The target is the multimeric flavodoxin WrbA from Lewinellaceae.

Target sequence: MLLLQSSARPQGDTFHVAQKLAAELEAEHIDLLDYKIYPFSYEQEYPADDDFLRLIETKVLLHEQIIFASPVYWYSMSGPLKIFFDRLSDLLKSRKELGRQLRGKQMSVLSVGNDEEINASFYEAFRLSAEYLGMDYGPVWHGWLDTTGSARVRTQQIPPAEEL

Starting minibinder: QEKFGIAEFDDEDREFMESQFAKFAKRVRAAKTNAGHQELGNYFGEHMTNFARNFDPEGQALLAEILARKDALVAELAQ

Folding the sequences together gives this model.
Amino acid sequence: MLLLQSSARPQGDTFHVAQKLAAELEAEHIDLLDYKIYPFSYEQEYPADDDFLRLIETKVLLHEQIIFASPVYWYSMSGPLKIFFDRLSDLLKSRKELGRQLRGKQMSVLSVGNDEEINASFYEAFRLSAEYLGMDYGPVWHGWLDTTGSARVRTQQIPPAEEL
Amino acid sequence: QEKFGIAEFDDEDREFMESQFAKFAKRVRAAKTNAGHQELGNYFGEHMTNFARNFDPEGQALLAEILARKDALVAELAQ
């Protein structure tokens, strides 16, 4: 089980909430900020220090369950995580052999907010992406820091597919 | 998605879709209620539709066949 954290800064609220969940699940915890990932290019040509394929091959593909941990920014995933998701396009085209290895794996999500409230629309991009990649979707969690600064994490219910 | 265009459909894509139908069929036969059959059918149908969304006409033809087989199985279990 891999927890892939995507924060705008190191050791912020997302880090502390993600660390709590990763410890509870005994998941390997890594941070997207430690990887240089260039935005998607239609030419699929990237500078030599691009880390996307290394992250996929040496971390993501070695686990059967991938938890994406992201703060809620404008009802959506963080900018770094969005860049990572855009780059998954390479795995549907020039590197389809790697994209096929995602099939049947589990995509899970940890949303991190300011409190226990979360708009369920945050999860839609992840659910649809999982389906498109041939991954199984869920479980999902929501986390926050309470008024004492302690991390809280709860399991969220995924809306049934027919409600969409 | 609209940035990808039409995706070429191949034998590994076919194998995956057939394996997902087989997995669904086992799950839905094990479910004990008609509401459970419908929910599993709807979830499977949405999942496969999204997976195959940008495949070429051959992939769209398999999608249509798999959805028809899903509907038939759910209807069979409702009797």
């Amino acid at each position: 089980m891999l927890l892939l954290q995507s924060s705008a800064r190191p050791q912020g609220d997302t880090f502390h909430v993600a660390q709590k969940l990763a410890a509870e699940l005994e998941a390997e915890h890594i941070d997207l900020l430690d990887y240089k990932i260039y935005p998607f290019s239609y030419e699929q040509e990237y500078p030599a220090d691009d880390d996307f394929l290394r992250l996929i091959e040496t971390k993501v593909l070695l686990h059967e369950q991938i938890i994406f941990a992201s703060p809620v920014y404008w009802y959506s995933m963080s900018g770094p995580l969005k860049i990572f998701f855009d780059r998954l396009s390479d795995l549907l085209k020039s590197r389809k052999e790697l994209g096929r290895q995602l099939r049947g794996k589990q995509m899970s999500v940890l949303s991190v907010g300011n409190d226990e409230e979360i708009n369920a629309s945050f999860y839609e991009a992840f659910r649809l992406s999982a389906e498109y990649l041939g991954m199984d979707y869920g479980p999902v969690w929501h986390g926050w820091l309470d008024t004492t600064g302690s991390a809280r994490v709860r399991t969220q219910q995924i809306p049934p597919a027919e409600e969409l | 998605q609209e940035k990808f265009g039409i995706a070429e459909f191949d034998d590994e894509d076919r194998e995956f879709m057939e394996s997902q139908f087989a997995k669904f069929a086992k799950r839905v036969r094990a479910a004990k209620t008609n509401a459970g059959h419908q929910e599993l059918g709807n979830y499977f149908g949405e999942h496969m539709t999204n997976f195959a969304r940008n495949f070429d006409p051959e992939g769209q033809a398999l999608l249509a066949e798999i959805l028809a087989r899903k509907d038939a199985l759910v209807a069979e279990l409702a009797q």

Every structure here is predicted, and every change in binding is computed from those structures rather than measured.

## Step 1: Y43W

What does a larger ring do in the binder's second helix, with Y43W? It scores about level with the start, which remains the working design. Y43 rests against target A161, whereas tryptophan lies against target E162, and binder R27 gains a hydrogen bond to the A161 backbone. The exchange appears to be an even one.

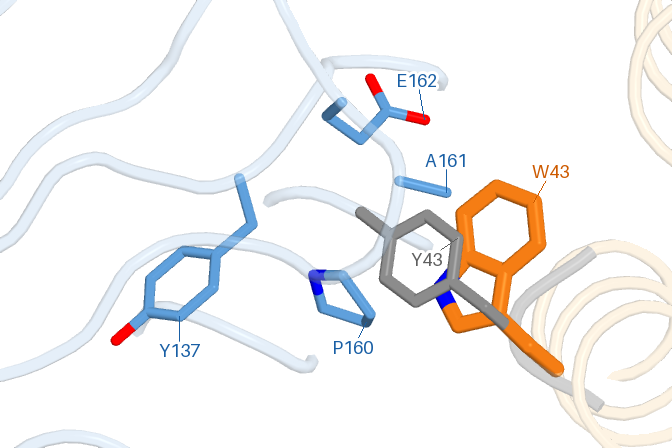
Y43W with target Y137, P160, A161 and E162, showing the old side chain in gray, the new one in orange and target residues in blue. In every panel, a dashed line is a polar contact in that particular model; the text follows the consensus of the predictions, so the two can differ.

## Step 2: K3P and H47R

How does the binder fare with K3P in its opening loop and H47R in helix 2? The pair is predicted to boost binding, and both replacements are kept. K3 has no lasting partner, while proline settles against target Y42 and S89. Arginine preserves histidine's contact with target E131 and adds a salt bridge to target D136. The gain could come from either replacement or both.

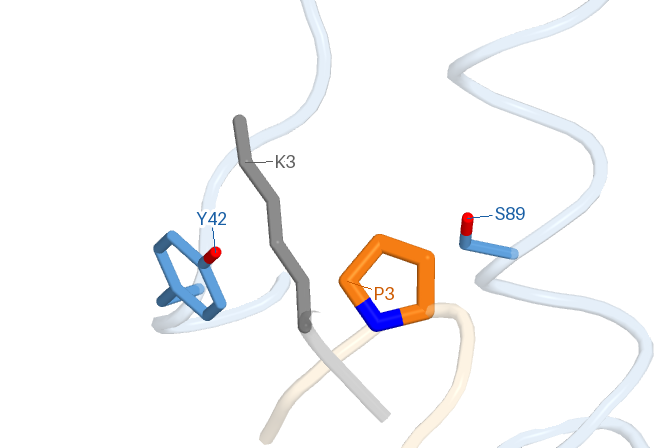
K3P with target Y42 and S89, the old binder laid onto the new pose.

## Step 3: A7L

And if the opening loop takes a larger hydrophobic side chain, through A7L? This is computed to be favorable and joins the working design. Alanine makes no consistent contact, and leucine only grazes target L92 and Y132, while binder K23 loses its salt bridge to target D136. These contacts do not readily explain the gain.

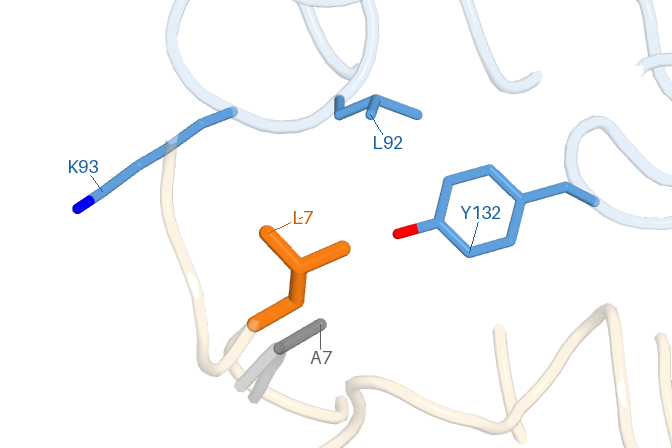
A7L with target L92, K93 and Y132.

## Step 4: E2L and F51D

What follows from E2L in the opening loop together with F51D in helix 2? The variant scores far below the working design and is dropped. Beforehand, E2 lies against target Y132, and F51 against target R103, L133 and G134. Afterward, the binder cannot be placed reliably. Exchanging an interface ring for a small charged group is a plausible cause, though this step alone cannot separate the replacements.

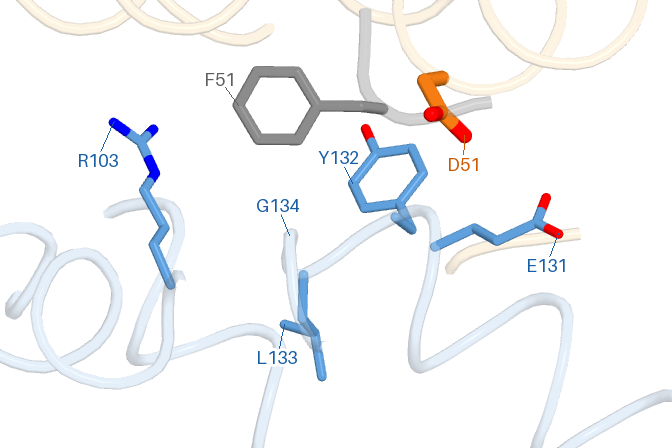
F51D with target R103, E131, Y132, L133 and G134.

## Step 5: D13W and R47H

What if helix 1 takes D13W while R47H restores the original histidine? Together they are predicted to diminish binding sharply, and neither is kept. In the working design, D13 forms salt bridges with target K96 and R103, and R47 leans on target E131. The variant has no dependable bound arrangement. Since the start docks with histidine at 47, suspicion falls on the bulky, uncharged tryptophan, but it is not tested alone.

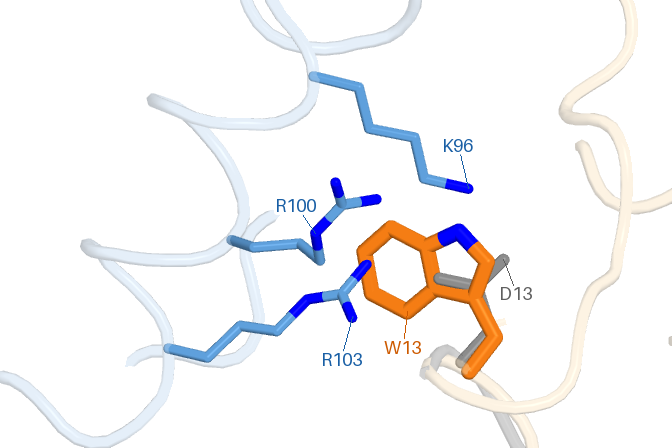
D13W with target K96, R100 and R103, the variant laid onto the earlier design's pose.

## Step 6: N54L

How does N54L play out in the loop after helix 2? It is computed to be unfavorable, so asparagine stays. N54 hydrogen-bonds to target Y132, which leucine merely brushes. Elsewhere, binder E8 loses its backbone hydrogen bond to target K96, and binder D13 trades target K96 for R100. The likely lesson is that position 54 needs a polar partner for the tyrosine.

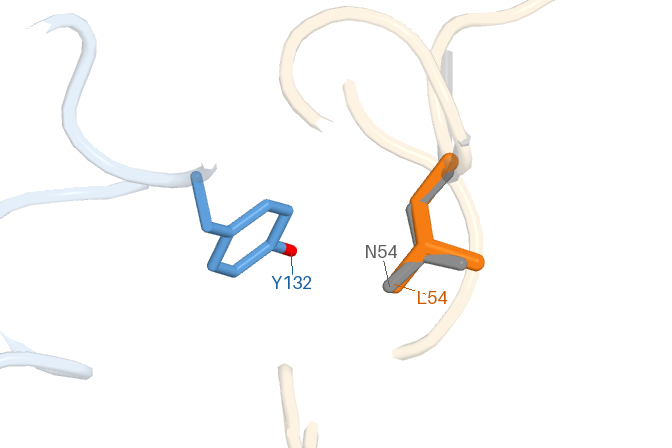
N54L beside target Y132.

## Step 7: F51D

What does F51D do by itself? It scores far below the working design and is set aside. Without the ring that covers target R103, L133 and G134, no trustworthy placement emerges. This replacement is therefore enough to produce a loss like that in step 4. Aspartate is presumably too short and too polar for the patch, and nearby target E131 may repel it.

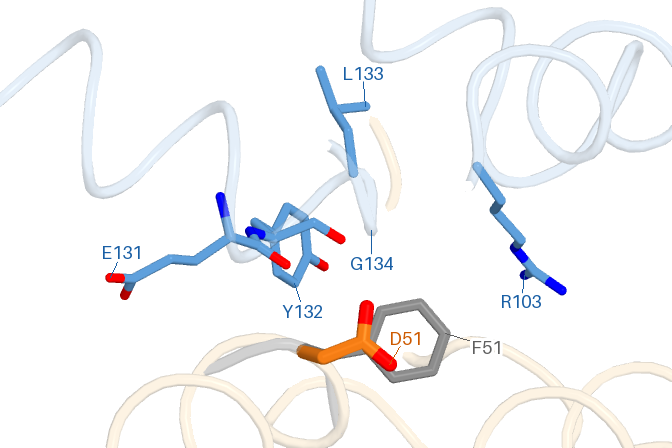
F51D with target R103, E131, Y132, L133 and G134, the variant laid onto the earlier design's pose.

## Step 8: F16Y

What comes of adding a hydroxyl in helix 1, with F16Y? Predicted binding is essentially unchanged, and phenylalanine stays. Either ring sits against target R103 and G134. Tyrosine adds a hydrogen bond to the G134 backbone, and binder Y43 picks up contact with target E162. The new bond may only repay the cost of taking the hydroxyl out of water.

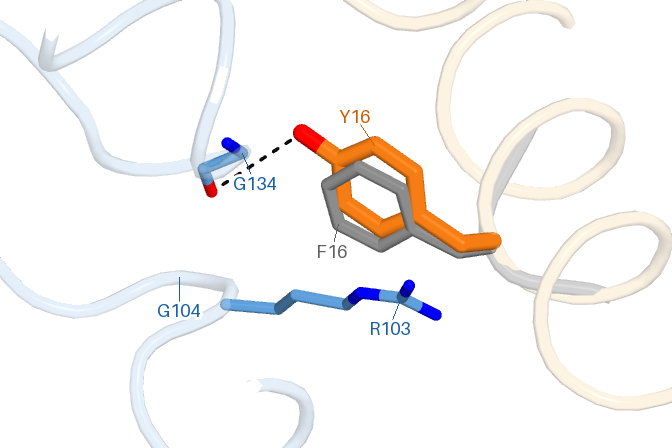
F16Y with target R103, G104 and G134.

## Step 9: Y43I

How does a branched side chain compare with a ring, in Y43I? The replacement is computed to be neutral and is not adopted. Tyrosine now meets target P160 and A161, while isoleucine reaches only P160. Taken with the tryptophan result, this suggests that position 43 accepts hydrophobic side chains of quite different shapes.

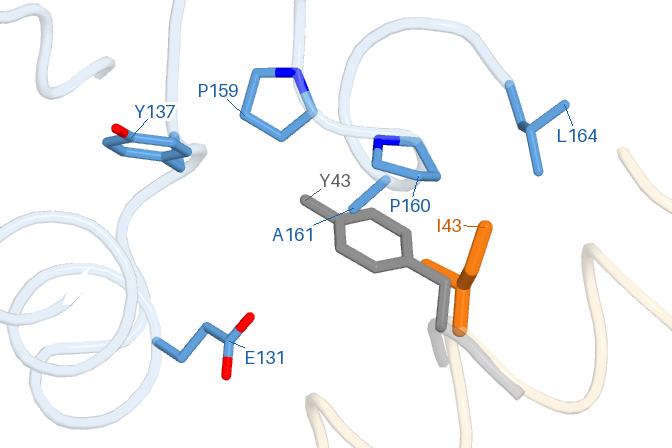
Y43I with nearby target residues, including Y137, P160 and A161.

## Step 10: P3N and E39Y

Where do P3N in the opening loop and E39Y in helix 2 leave the binder? It scores below the working design, so both are discarded. Proline nestles against target F40, Y42 and S89, and asparagine gives that up for a backbone hydrogen bond to target K93. E39 has no regular partner, and tyrosine just skims target A161. Lost proline packing is the likelier explanation, although neither replacement is isolated.

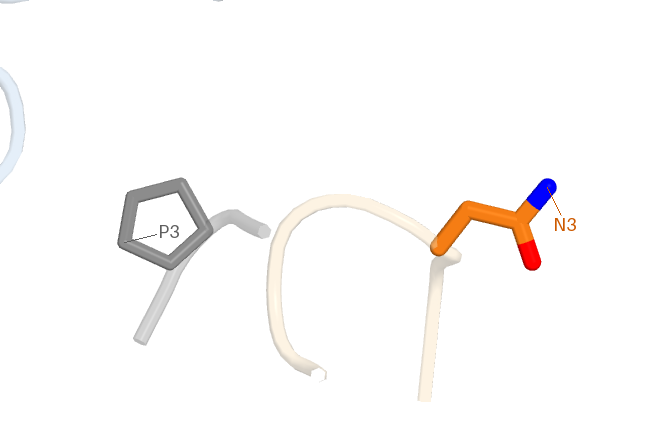
P3N, the old binder laid onto the new pose, with no target residue close enough to draw.

## Step 11: F4Y and F51I

What happens when two phenylalanines change, through F4Y in the opening loop and F51I in helix 2? The combination is computed to be strongly unfavorable and is not kept. F4 fits against target F40, Q44, S89 and K93, whereas tyrosine holds no stable contact. Isoleucine at 51 leaves target R103, L133 and G134 and makes only glancing contact with E131 and Y132. Both sites may prefer a flat, nonpolar ring, but their shares of the loss are unknown.

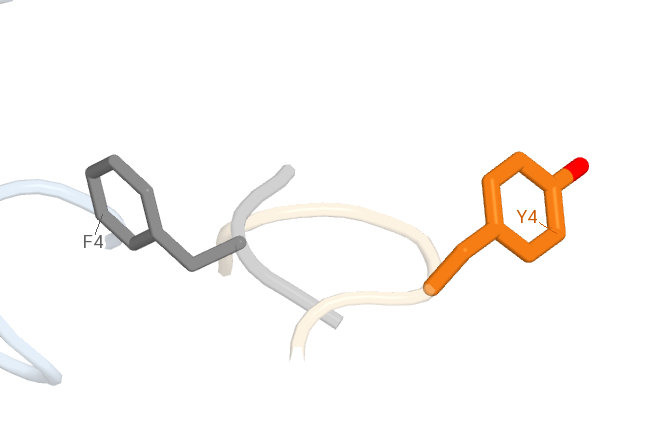
F4Y, the old binder laid onto the new pose, with no target residue near enough to show.

## Step 12: E2Y and N50L

What about E2Y in the opening loop with N50L in helix 2? The pair scores about even with the working design, which stands. Tyrosine keeps glutamate's contact with target Y132 and adds L92. N50 hydrogen-bonds to the backbone of target L128 and touches E131 and Y132, while leucine simply lies against L128 and E131. Binder R47 gains a salt bridge to target E131, and binder R53 loses contact with Y132. Gains and losses may cancel.

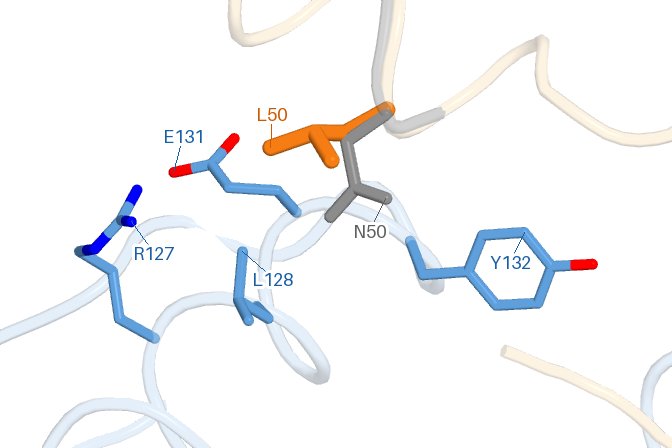
N50L with target R127, L128, E131 and Y132.

## Step 13: E2P and N54D

How do the loop replacements E2P and N54D fare together? They are predicted to boost binding, and both enter the working design. Proline contacts target L92 as well as Y132. Aspartate retains the hydrogen bond to Y132 and also presses against that residue. Tyrosine at 2 reaches the same partners in step 12 with no net gain, so proline's rigidity or the aspartate's added contact may matter more than reaching L92.

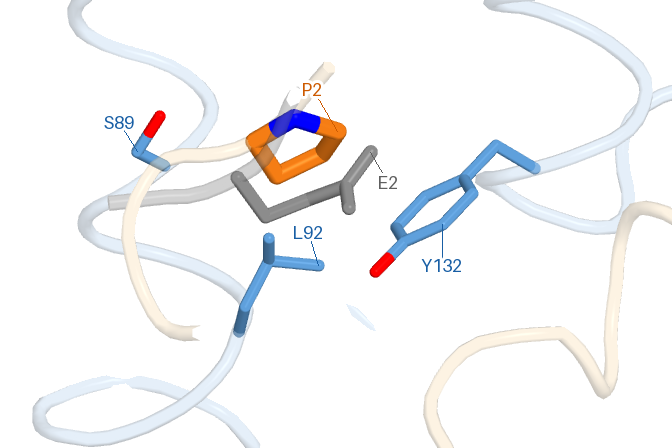
E2P with target S89, L92 and Y132.

## Step 14: D13A and F51I

What is the effect of a smaller side chain in each of helices 1 and 2, with D13A and F51I? The variant scores far below the working design and is rejected. Alanine cannot form the salt bridges that D13 makes with target K96 and R103, and isoleucine lacks the ring that meets target R103, L133 and G134. The binder's position becomes uncertain, and either loss could be responsible.

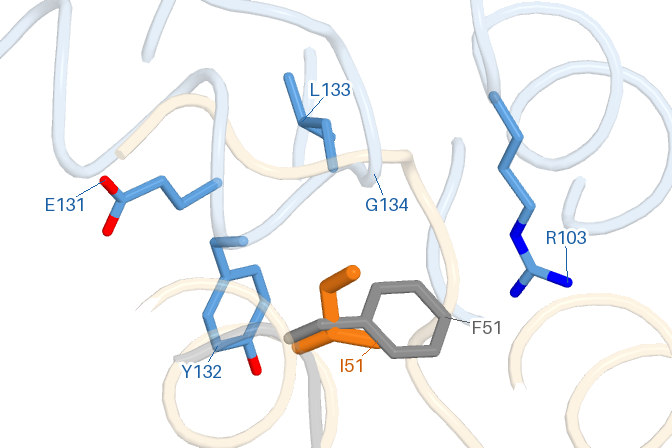
F51I with target R103, E131, Y132, L133 and G134, the variant laid onto the earlier design's pose.

## Step 15: R27K and R47K

Does the kind of positive side chain matter, with R27K in helix 1 and R47K in helix 2? The pair is computed to be neutral, and the arginines stay. Either residue at 27 scarcely reaches target E162. Lysine at 47 keeps both the contact with target E131 and the salt bridge to D136, suggesting that length and positive charge are sufficient there.

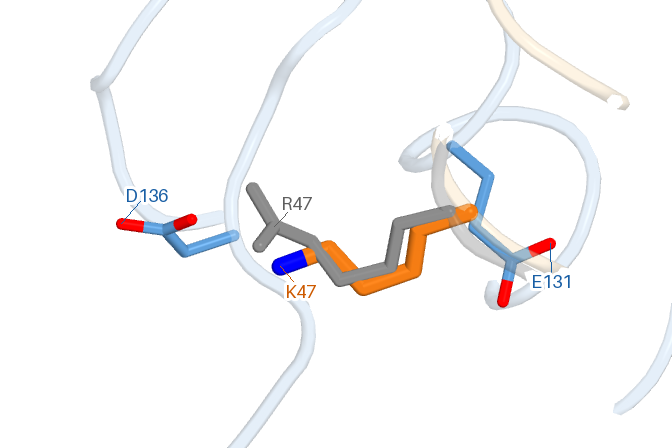
R47K with target E131 and D136.

## What the predictions favor

The best design in the series is the one from step 13. It carries E2P, K3P, A7L, H47R and N54D, scores far above the start, and has a confidently predicted interface.

Final minibinder: QPPFGILEFDDEDREFMESQFAKFAKRVRAAKTNAGHQELGNYFGERMTNFARDFDPEGQALLAEILARKDALVAELAQ

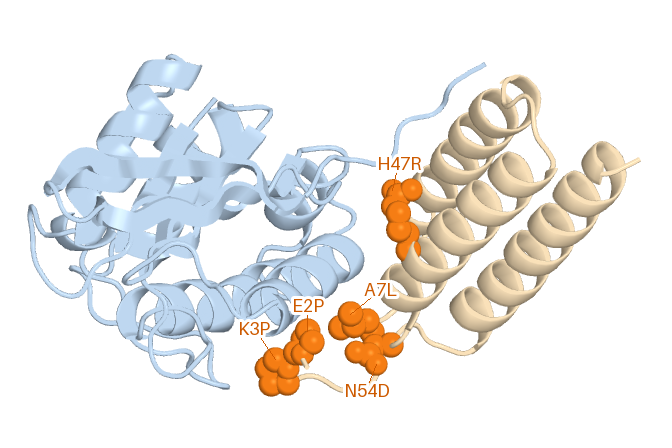
The final complex, with the target in pale blue, the binder in pale orange and side chains that differ from the start as orange spheres.

The clearest preference is for phenylalanine at binder position 51, against target R103, L133 and G134. A ring at binder position 16 shares that patch and can be phenylalanine or tyrosine. In the opening loop, the predictions favor nonpolar residues: prolines at 2 and 3, phenylalanine at 4 and leucine at 7, covering the target surface around F40, Y42, L92 and K93. Of these loop residues, only the leucine is tested alone.

The favored polar residues complement the target. Binder D10, E12 and D13 face the target's basic K96, R100 and R103, while arginine or lysine at binder position 47 pairs with target D136. Position 54 suits aspartate or asparagine, which can hydrogen-bond to target Y132. Position 43 is comparatively forgiving.

The predictions argue against aspartate at 51 and leucine at 54. On the less direct evidence of paired replacements, they also discourage isoleucine at 51, tyrosine at 4, and giving up the proline at 3 or the negative charge at 13.